Q: The target is a fungal cupin type-2 domain-containing protein: MTSITEEQRYEPPMTQRRKLTLSSNRPRESVKLLYDHEITNAPGMSIVGLEVHYGPNGWTPPHTHSGATVVATVTRGRLLSGMNGNPPKVYGIGESFREFPGCHHTVSDNASDTEDCTFVAVIIIETEVLKKGYQILTVLDAGWE

The starting binder is an antibody Fv: VH: QVQLVQSGAEVKKPGSSVKVSCKASGYTFTGDSIHWVRQAPGQGLEWIGYIDPYDGDTEYNQKFKDKATITADESTNTAYMELSSLRSEDTAVYYCARLNRAFDYWGQGTLVTVSS VL: DIQMTQSPSTLSASVGDRVTITCSASSSVIYVHWYQQKPGKAPKLLIYTTSNLQSGVPARFSGSGSGTEFTLTISSLQPDDFATYYCHQSLGDTVTFGQGTKVEVK

Here is the predicted structure of the unmutated complex.
């Protein structure tokens, strides 16, 4: 597996790509694939592990997860996270949050502008949806790249 | 285009109730919470509470827990706020707004006037 | 609850002036957002997540700060900028606004 982002590049999408000039000088996430398994006692479902790292002031734009269930646990630093436009919360090491299928992850930010932050996302998703490529695991809101 | 369109102004007597609507369009209704904010004449903004239309979950400012009830109807993409036991100090403009990191879209406001 | 206190409450200024409005939180917050409101209108988002300019907002507006102290700056006041400004934070189960700062013609 070379890189999720490299393999996730798709033109096909079927909608016209819009170039958005929304810019943030804030660093973006870096993502490492930890595992990708079909779940033997839940046929048709896969479990994918991602490690997401933020440098200081790092963030991910608002996004969805293509109907996946996500459980995320902070392993380093402090994460600011909020769903569906609800007020966000700060999660420290060992604390977790979940995203139901269809949730809009509106805030996913390093809570610190001086320290690193890392969390592990456990993603449960239909195997057929996952076959479309890893880019479907994080679908940014329109206008973000 | 994201829009939040609210119901029209209301004039109410003390002791009655009012239900204000907020119809959303231009985005996935279940993907962002709808918040309610009031502004009494000549005063600042005061947060009332929100509903997450995804699951119907609500939270309220403690000041308004016994005053406001927030609901949503996914089939019509509409949020509602009902104010009960109205008093003259409930006279204000009531806004709905979408929170997506910040309040990026607001309804036009609904004036509720409570007078004898 | 996290209290947000703006300073000053009212500010008299002339076109071309540099205007600074501060927002102080009673305990640490992560981000502050800024809104402009004109009479009879809903608030309009200017700055989100402390320092990011909302689309369509003139570059003369800027925001900064961290922890408990945040500022909105208008580098050169224009006639369209006479309005009331509010700061806002959302963290956990609390959503709070500052009491507002009215910027009026000197």
């Amino acid at each position: 597996m070379t890189s999720i982002t490299e393999e996730q590049r798709y033109e096909p999408p079927m909608t016209q790509r819009r170039k958005l000039t929304l810019s943030s000088n804030r660093p973006r996430e870096s993502v490492k694939l930890l595992y990708d398994h079909e779940i033997t006692n839940a046929p048709g479902m896969s479990i994918v592990g991602l490690e997401v790292h933020y440098g200081p002031n790092g963030w991910t734009p608002p996004h969805t997860h293509s109907g996946a269930t996500v459980v995320a646990t902070v392993t380093r630093g402090r994460l600011l996270s909020g769903m569906n436009g609800n007020p966000p919360k700060v999660y420290g090491i060992g604390e977790s949050f979940r995203e139901f299928p269809g949730c809009h992850h509106t805030v996913s930010d390093n809570a610190s502008d001086t320290e690193d932050c890392t969390f592990v996302a456990v993603i449960i998703i239909e195997t057929e949806v996952l076959k479309k490529g890893y880019q479907i695991l994080t679908v940014l809101d329109a206008g973000w790249e | 285009q994201v829009q939040l369109v609210q119901s029209g102004a209301e004039v109410k007597k003390p002791g009655s109730s009012v239900k204000v609507s907020c119809k959303a369009s231009g985005y996935t209704f279940t993907g962002d919470s709808i918040h309610w904010v009031r502004q009494a004449p000549g005063q600042g903004l005061e947060w009332i509470g929100y509903i997450d239309p995804y699951d119907g979950d609500t939270e309220y400012n403690q000041k308004f827990k016994d005053k406001a009830t927030i609901t949503a109807d996914e089939s019509t993409n509409t949020a509602y706020m009902e104010l009960s036991s109205l008093r003259s100090e409930d006279t204000a403009v009531y806004y709905c707004a979408r929170l997506n990191r910040a309040f990026d879209y607001w309804g036009q406001g609904t004036l509720v006037t409570v007078s004898s | 609850d996290i209290q947000m206190t703006q300073s000053p409450s009212t500010l008299s200024a002339s076109v071309g002036d540099r205007v600074t409005i501060t927002c102080s939180a009673s305990s640490s917050v992560i981000y502050v957002h800024w809104y402009q409101q004109k009479p009879g209108k809903a608030p309009k988002l200017l700055i989100y997540t402390t320092s990011n300019l909302q689309s369509g907002v003139p570059a003369r507006f800027s925001g900064s700060g961290s922890g408990t102290e945040f500022t909105l700056t208008i580098s050169s006041l224009q006639p369209d900028d006479f309005a009331t400004y509010y700061c806002h934070q959302s963290l956990g189960d609390t959503v709070t606004f500052g009491q507002g700062t009215k910027v009026e013609v000197k």

How does it sit?

A: Every structure, gain, loss and tie here is a computed estimate, not a measurement. Numbering is sequential along each chain; H: and L: mark the antibody's heavy and light chains, and target residues have no prefix. Both chains surround the Asn84–Pro88 loop. The heavy chain also reaches Phe100–His104, while H:Arg101 and L:Tyr31 meet Asp109.

Q: The first round is H:Tyr50Phe + H:Arg101Lys. The tyrosine rests on Asn86 and Pro87; the arginine touches Trp59 and Val107, hydrogen-bonds to Thr106's backbone and salt-bridges Asp109. Should I prioritize it?

A: No, predicted binding falls sharply, and no reliable pose emerges. Lysine keeps the charge but may not replace arginine's flat, multiply bonding tip. The lost tyrosine hydroxyl could also matter.

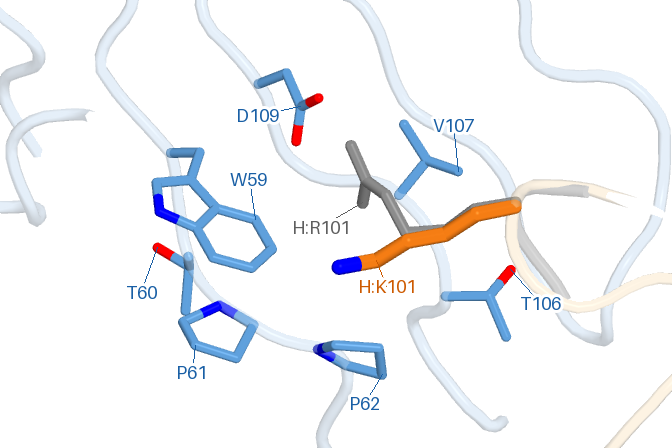
H:Arg101Lys overlaid on the earlier pose near Trp59, Thr106 and Asp109, with old side chain gray, new orange and target blue. These views use one predicted model apiece and draw its polar contacts as dashes; a bond that most other predictions lack is treated as absent in the text.

Q: In H:Asp52Ser + H:Leu99Gly, the aspartate hydrogen-bonds to Asn84 and Asn86, and the leucine lies against Gly85. Would this variant be preferred?

A: Yes, it is predicted to bind better and becomes the best design so far. Both new residues only graze the loop, and L:Tyr31 loses its hydrogen bonds, but H:Ser33 settles against Gly85 and L:Ile30 against Ala111. Removing leucine's bulk may let the loop seat better.

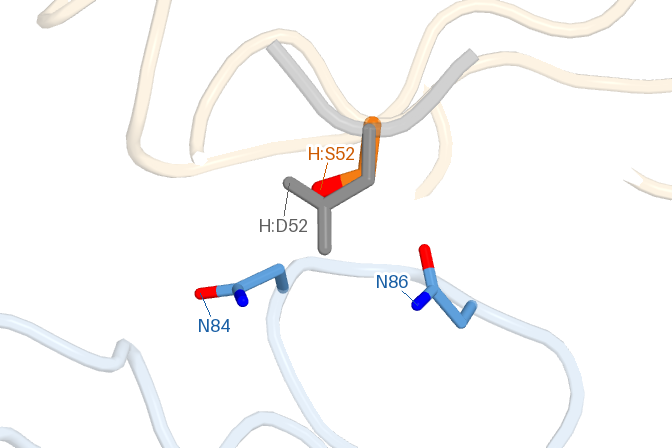
H:Asp52Ser beside Asn84 and Asn86.

Q: Imagine adding H:Gly31Thr + H:Tyr54Gln. The glycine's backbone bonds to His104; the tyrosine covers Phe100, Gly102 and Cys103 and bonds to Pro101's backbone. How would affinity compare?

A: Predicted affinity is higher, so both swaps carry forward. Threonine makes only light contact. Glutamine keeps the Pro101 bond, and both it and H:Ser52 now hydrogen-bond to Asn84, which may explain the gain.

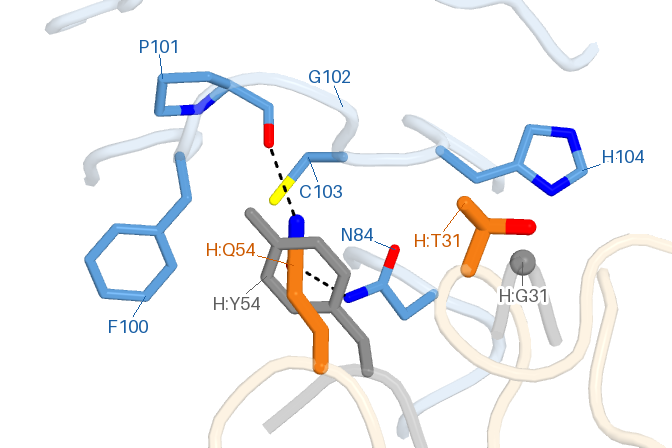
H:Tyr54Gln and H:Gly31Thr around Asn84 and Phe100–His104.

Q: In H:Thr31Phe + L:Val95Thr, the threonine brushes Asn84, Gly102 and His104, and the valine contacts Pro87. Is this worth prioritizing?

A: No, modelled binding drops steeply, with no dependable pose. The ring may crowd its site, or a hydroxyl may suit nonpolar Pro87 poorly.

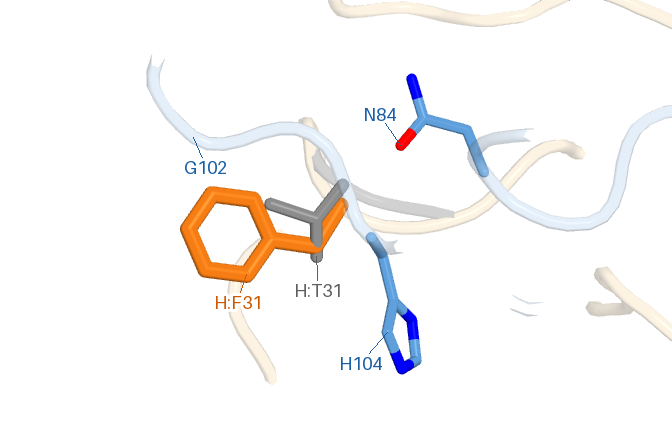
H:Thr31Phe overlaid on the earlier pose near Asn84, Gly102 and His104.

Q: H:Thr31Tyr + H:Arg101His replaces that same threonine and the arginine paired with Asp109. Would it beat the best design so far?

A: No, it is predicted to bind far worse, and its placement is uncertain. Shorter, mostly neutral histidine probably cannot sustain the salt bridge, and an aromatic at H:31 is again suspect.

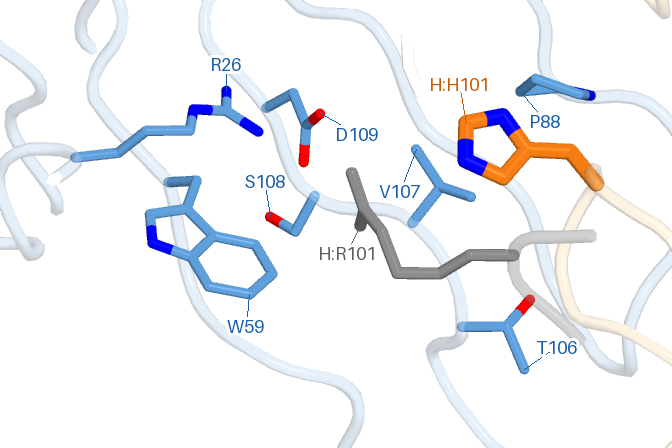
H:Arg101His near Arg26, Trp59, Thr106 and Asp109.

Q: Suppose we take H:Tyr50Asp + L:Leu91Ile. The tyrosine lies on Asn86 and Pro87; the leucine skims Leu80 and Pro87–Val90. What happens to affinity?

A: It is computed to be much lower, without a trustworthy pose. Replacing a ring with a charge likely deprives Pro87 of nonpolar cover, though isoleucine's branching could contribute.

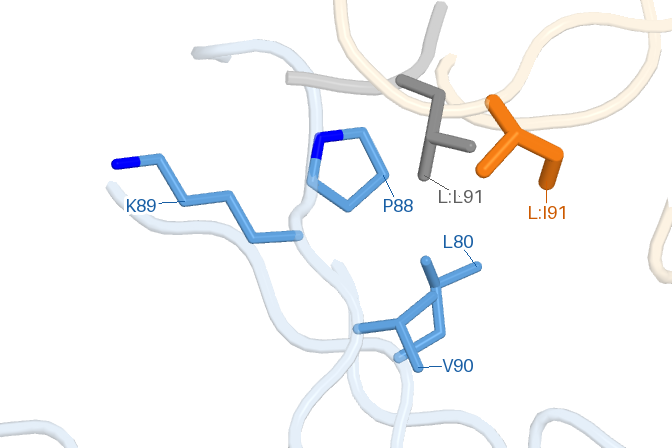
L:Leu91Ile near Leu80 and Pro88–Val90.

Q: In H:Ser52Asn + L:Ser90Gly, the heavy-chain serine bonds to Asn84 and the light-chain serine touches Pro87. Should this be a priority?

A: No, expected binding falls a long way. Asparagine touches Asn84 without the hydrogen bond, glycine leaves Pro87, and H:Gln54 loses Cys103. The grip probably loosens on both sides of the loop.

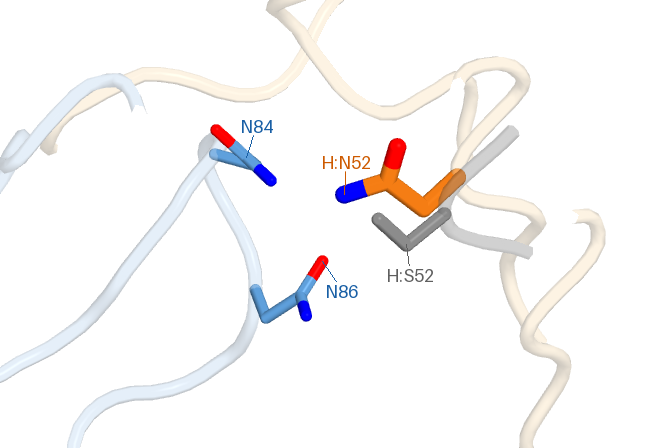
H:Ser52Asn beside Asn84 and Asn86.

Q: H:His35Ala + H:Tyr50His changes two rings touching Pro87; the histidine also bonds to Gly85's backbone. Is the variant preferable?

A: No, the best design so far is predicted to bind much better. No clear pose forms, plausibly because the smaller side chains dismantle the proline's cradle.

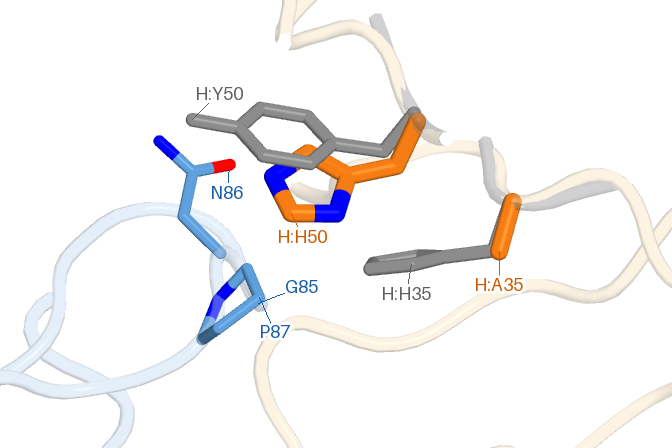
H:Tyr50His and H:His35Ala overlaid on the earlier pose at Gly85–Pro87.

Q: Picture H:His35Val + H:Asp57Leu, replacing that histidine and an aspartate that grazes Asn86. Where would affinity land?

A: Far lower, in the prediction. Valine makes no lasting contact, leucine still only grazes Asn86, and H:Ser33 and H:Ser52 each lose a bond to Asn84. The histidine probably helps position the whole loop.

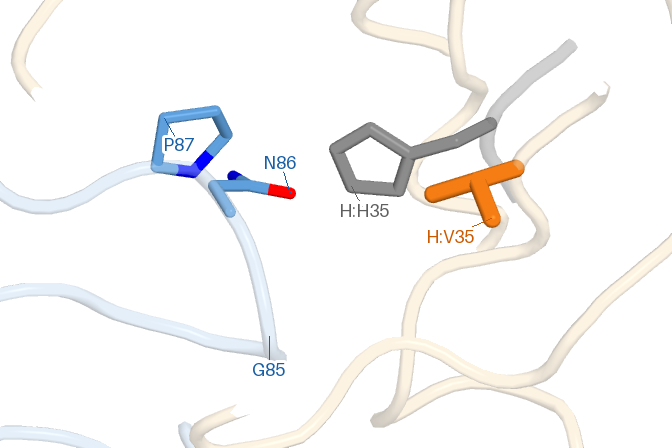
H:His35Val beside Gly85–Pro87.

Q: H:Asp57Gln + L:Ser55Thr changes the same aspartate and a serine with no steady target contact. Should I move it up my list?

A: There is no particular reason to; predicted binding is about unchanged, so neither swap is kept. Glutamine brushes Asn86 and threonine brushes Leu22, suggesting both positions are peripheral.

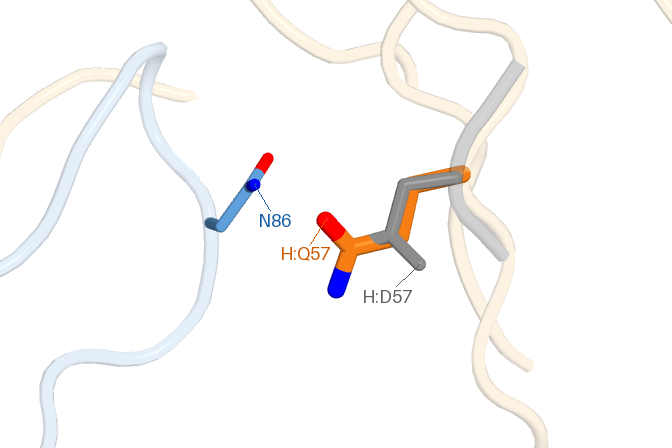
H:Asp57Gln near Asn86.

Q: In H:Thr31Gln + H:Ser52Asp, the threonine lightly touches Asn84, Gly102 and His104, while the serine bonds to Asn84. Would this engage the target better?

A: Yes, modelled binding improves, making it the best design so far. Glutamine lies along His104, bonds to it through its own backbone, and reaches Gly102's backbone with another hydrogen bond. The restored aspartate bonds to both Asn84 and Asn86. Either could help, and the aspartate's return hints that H:Leu99Gly drove the earlier gain.

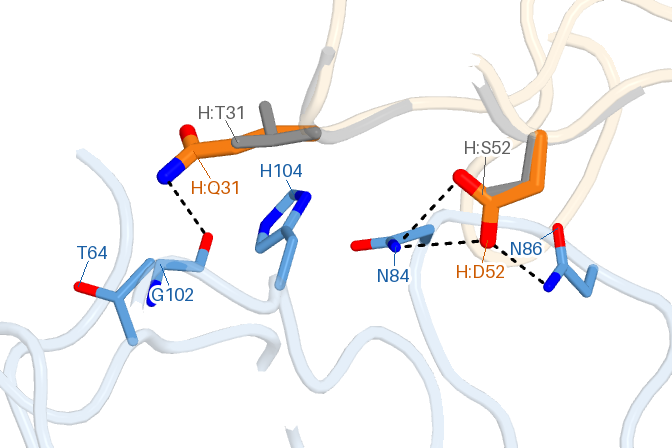
H:Thr31Gln and H:Ser52Asp with Asn84, Asn86, Gly102 and His104.

Q: Imagine H:Gly99Ser + L:Tyr48Ile. The glycine skims Asn84 and Gly85, and the framework tyrosine skims Trp144. How does affinity compare?

A: Predicted affinity is comparable, so the swaps are left behind. Serine bonds to Gly85's backbone and H:Asn100 to Thr106, but isoleucine loses Trp144 and L:Ser90 loses Pro87. Gains and losses may cancel.

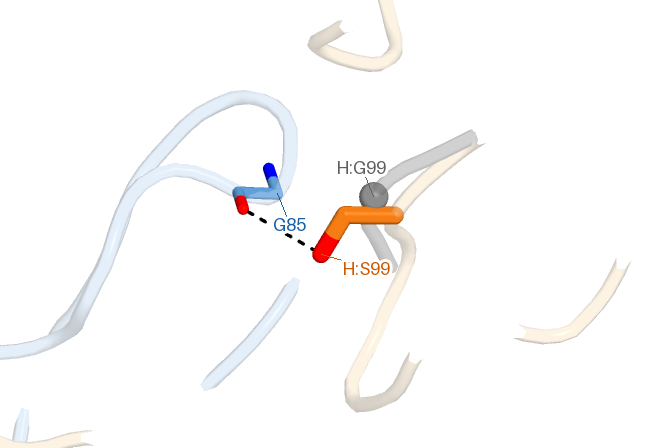
H:Gly99Ser beside Gly85.

Q: In H:Ser33Leu + H:Asp52Thr, the serine bonds to the backbone of Asn84 and Gly85, and the aspartate holds both asparagines. Should I prioritize it?

A: No, computed binding falls heavily, with no convincing pose. Leucine lacks the hydroxyl and probably crowds the loop; threonine may weaken the hold further.

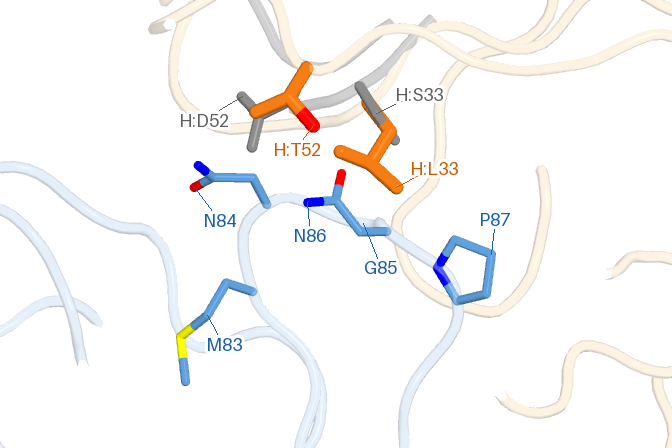
H:Ser33Leu and H:Asp52Thr overlaid on the earlier pose at Met83–Pro87.

Q: H:Tyr50Trp + L:Ser90His replaces two residues touching Pro87, the tyrosine also meeting Asn86. Would this version be preferred?

A: No, it is predicted to bind worse. Both larger residues keep the same partners, so the contacts do not explain the loss.

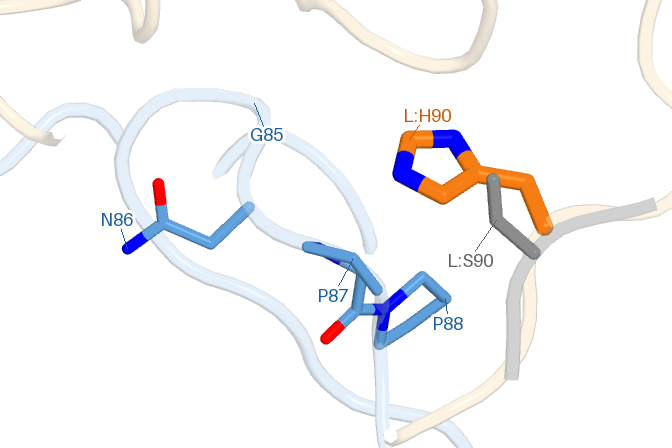
L:Ser90His beside Gly85–Pro88.

Q: Which design comes out best overall?

A: The one carrying H:Gly31Gln + H:Tyr54Gln + H:Leu99Gly, predicted to bind far better than the start, in a confidently modelled pose: VH: QVQLVQSGAEVKKPGSSVKVSCKASGYTFTQDSIHWVRQAPGQGLEWIGYIDPQDGDTEYNQKFKDKATITADESTNTAYMELSSLRSEDTAVYYCARGNRAFDYWGQGTLVTVSS VL: DIQMTQSPSTLSASVGDRVTITCSASSSVIYVHWYQQKPGKAPKLLIYTTSNLQSGVPARFSGSGSGTEFTLTISSLQPDDFATYYCHQSLGDTVTFGQGTKVEVK

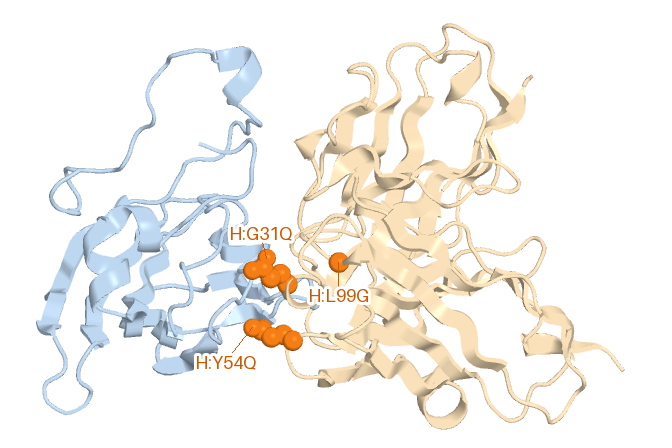
The final complex, target pale blue and binder pale orange, with side chains that differ from the start as orange spheres.

Q: What does this target want from a binder?

A: The predictions favor a close polar fit around Asn84–Asn86: small H:Ser33 bonding to the backbone, H:Asp52 bridging the asparagines, and glycine or serine at H:99. Pro87 is best cradled by H:His35, H:Tyr50, L:Ser90 and L:Val95. Glutamines at H:31 and H:54 suit the exposed backbone of Pro101 and Gly102, while H:Arg101 and L:Tyr31 hold Asp109.

They disfavor aromatics at H:31, bulk at H:33, shrinking H:His35, and replacing H:Tyr50 or H:Arg101. Because every swap comes in a pair, these single-position preferences remain inferences.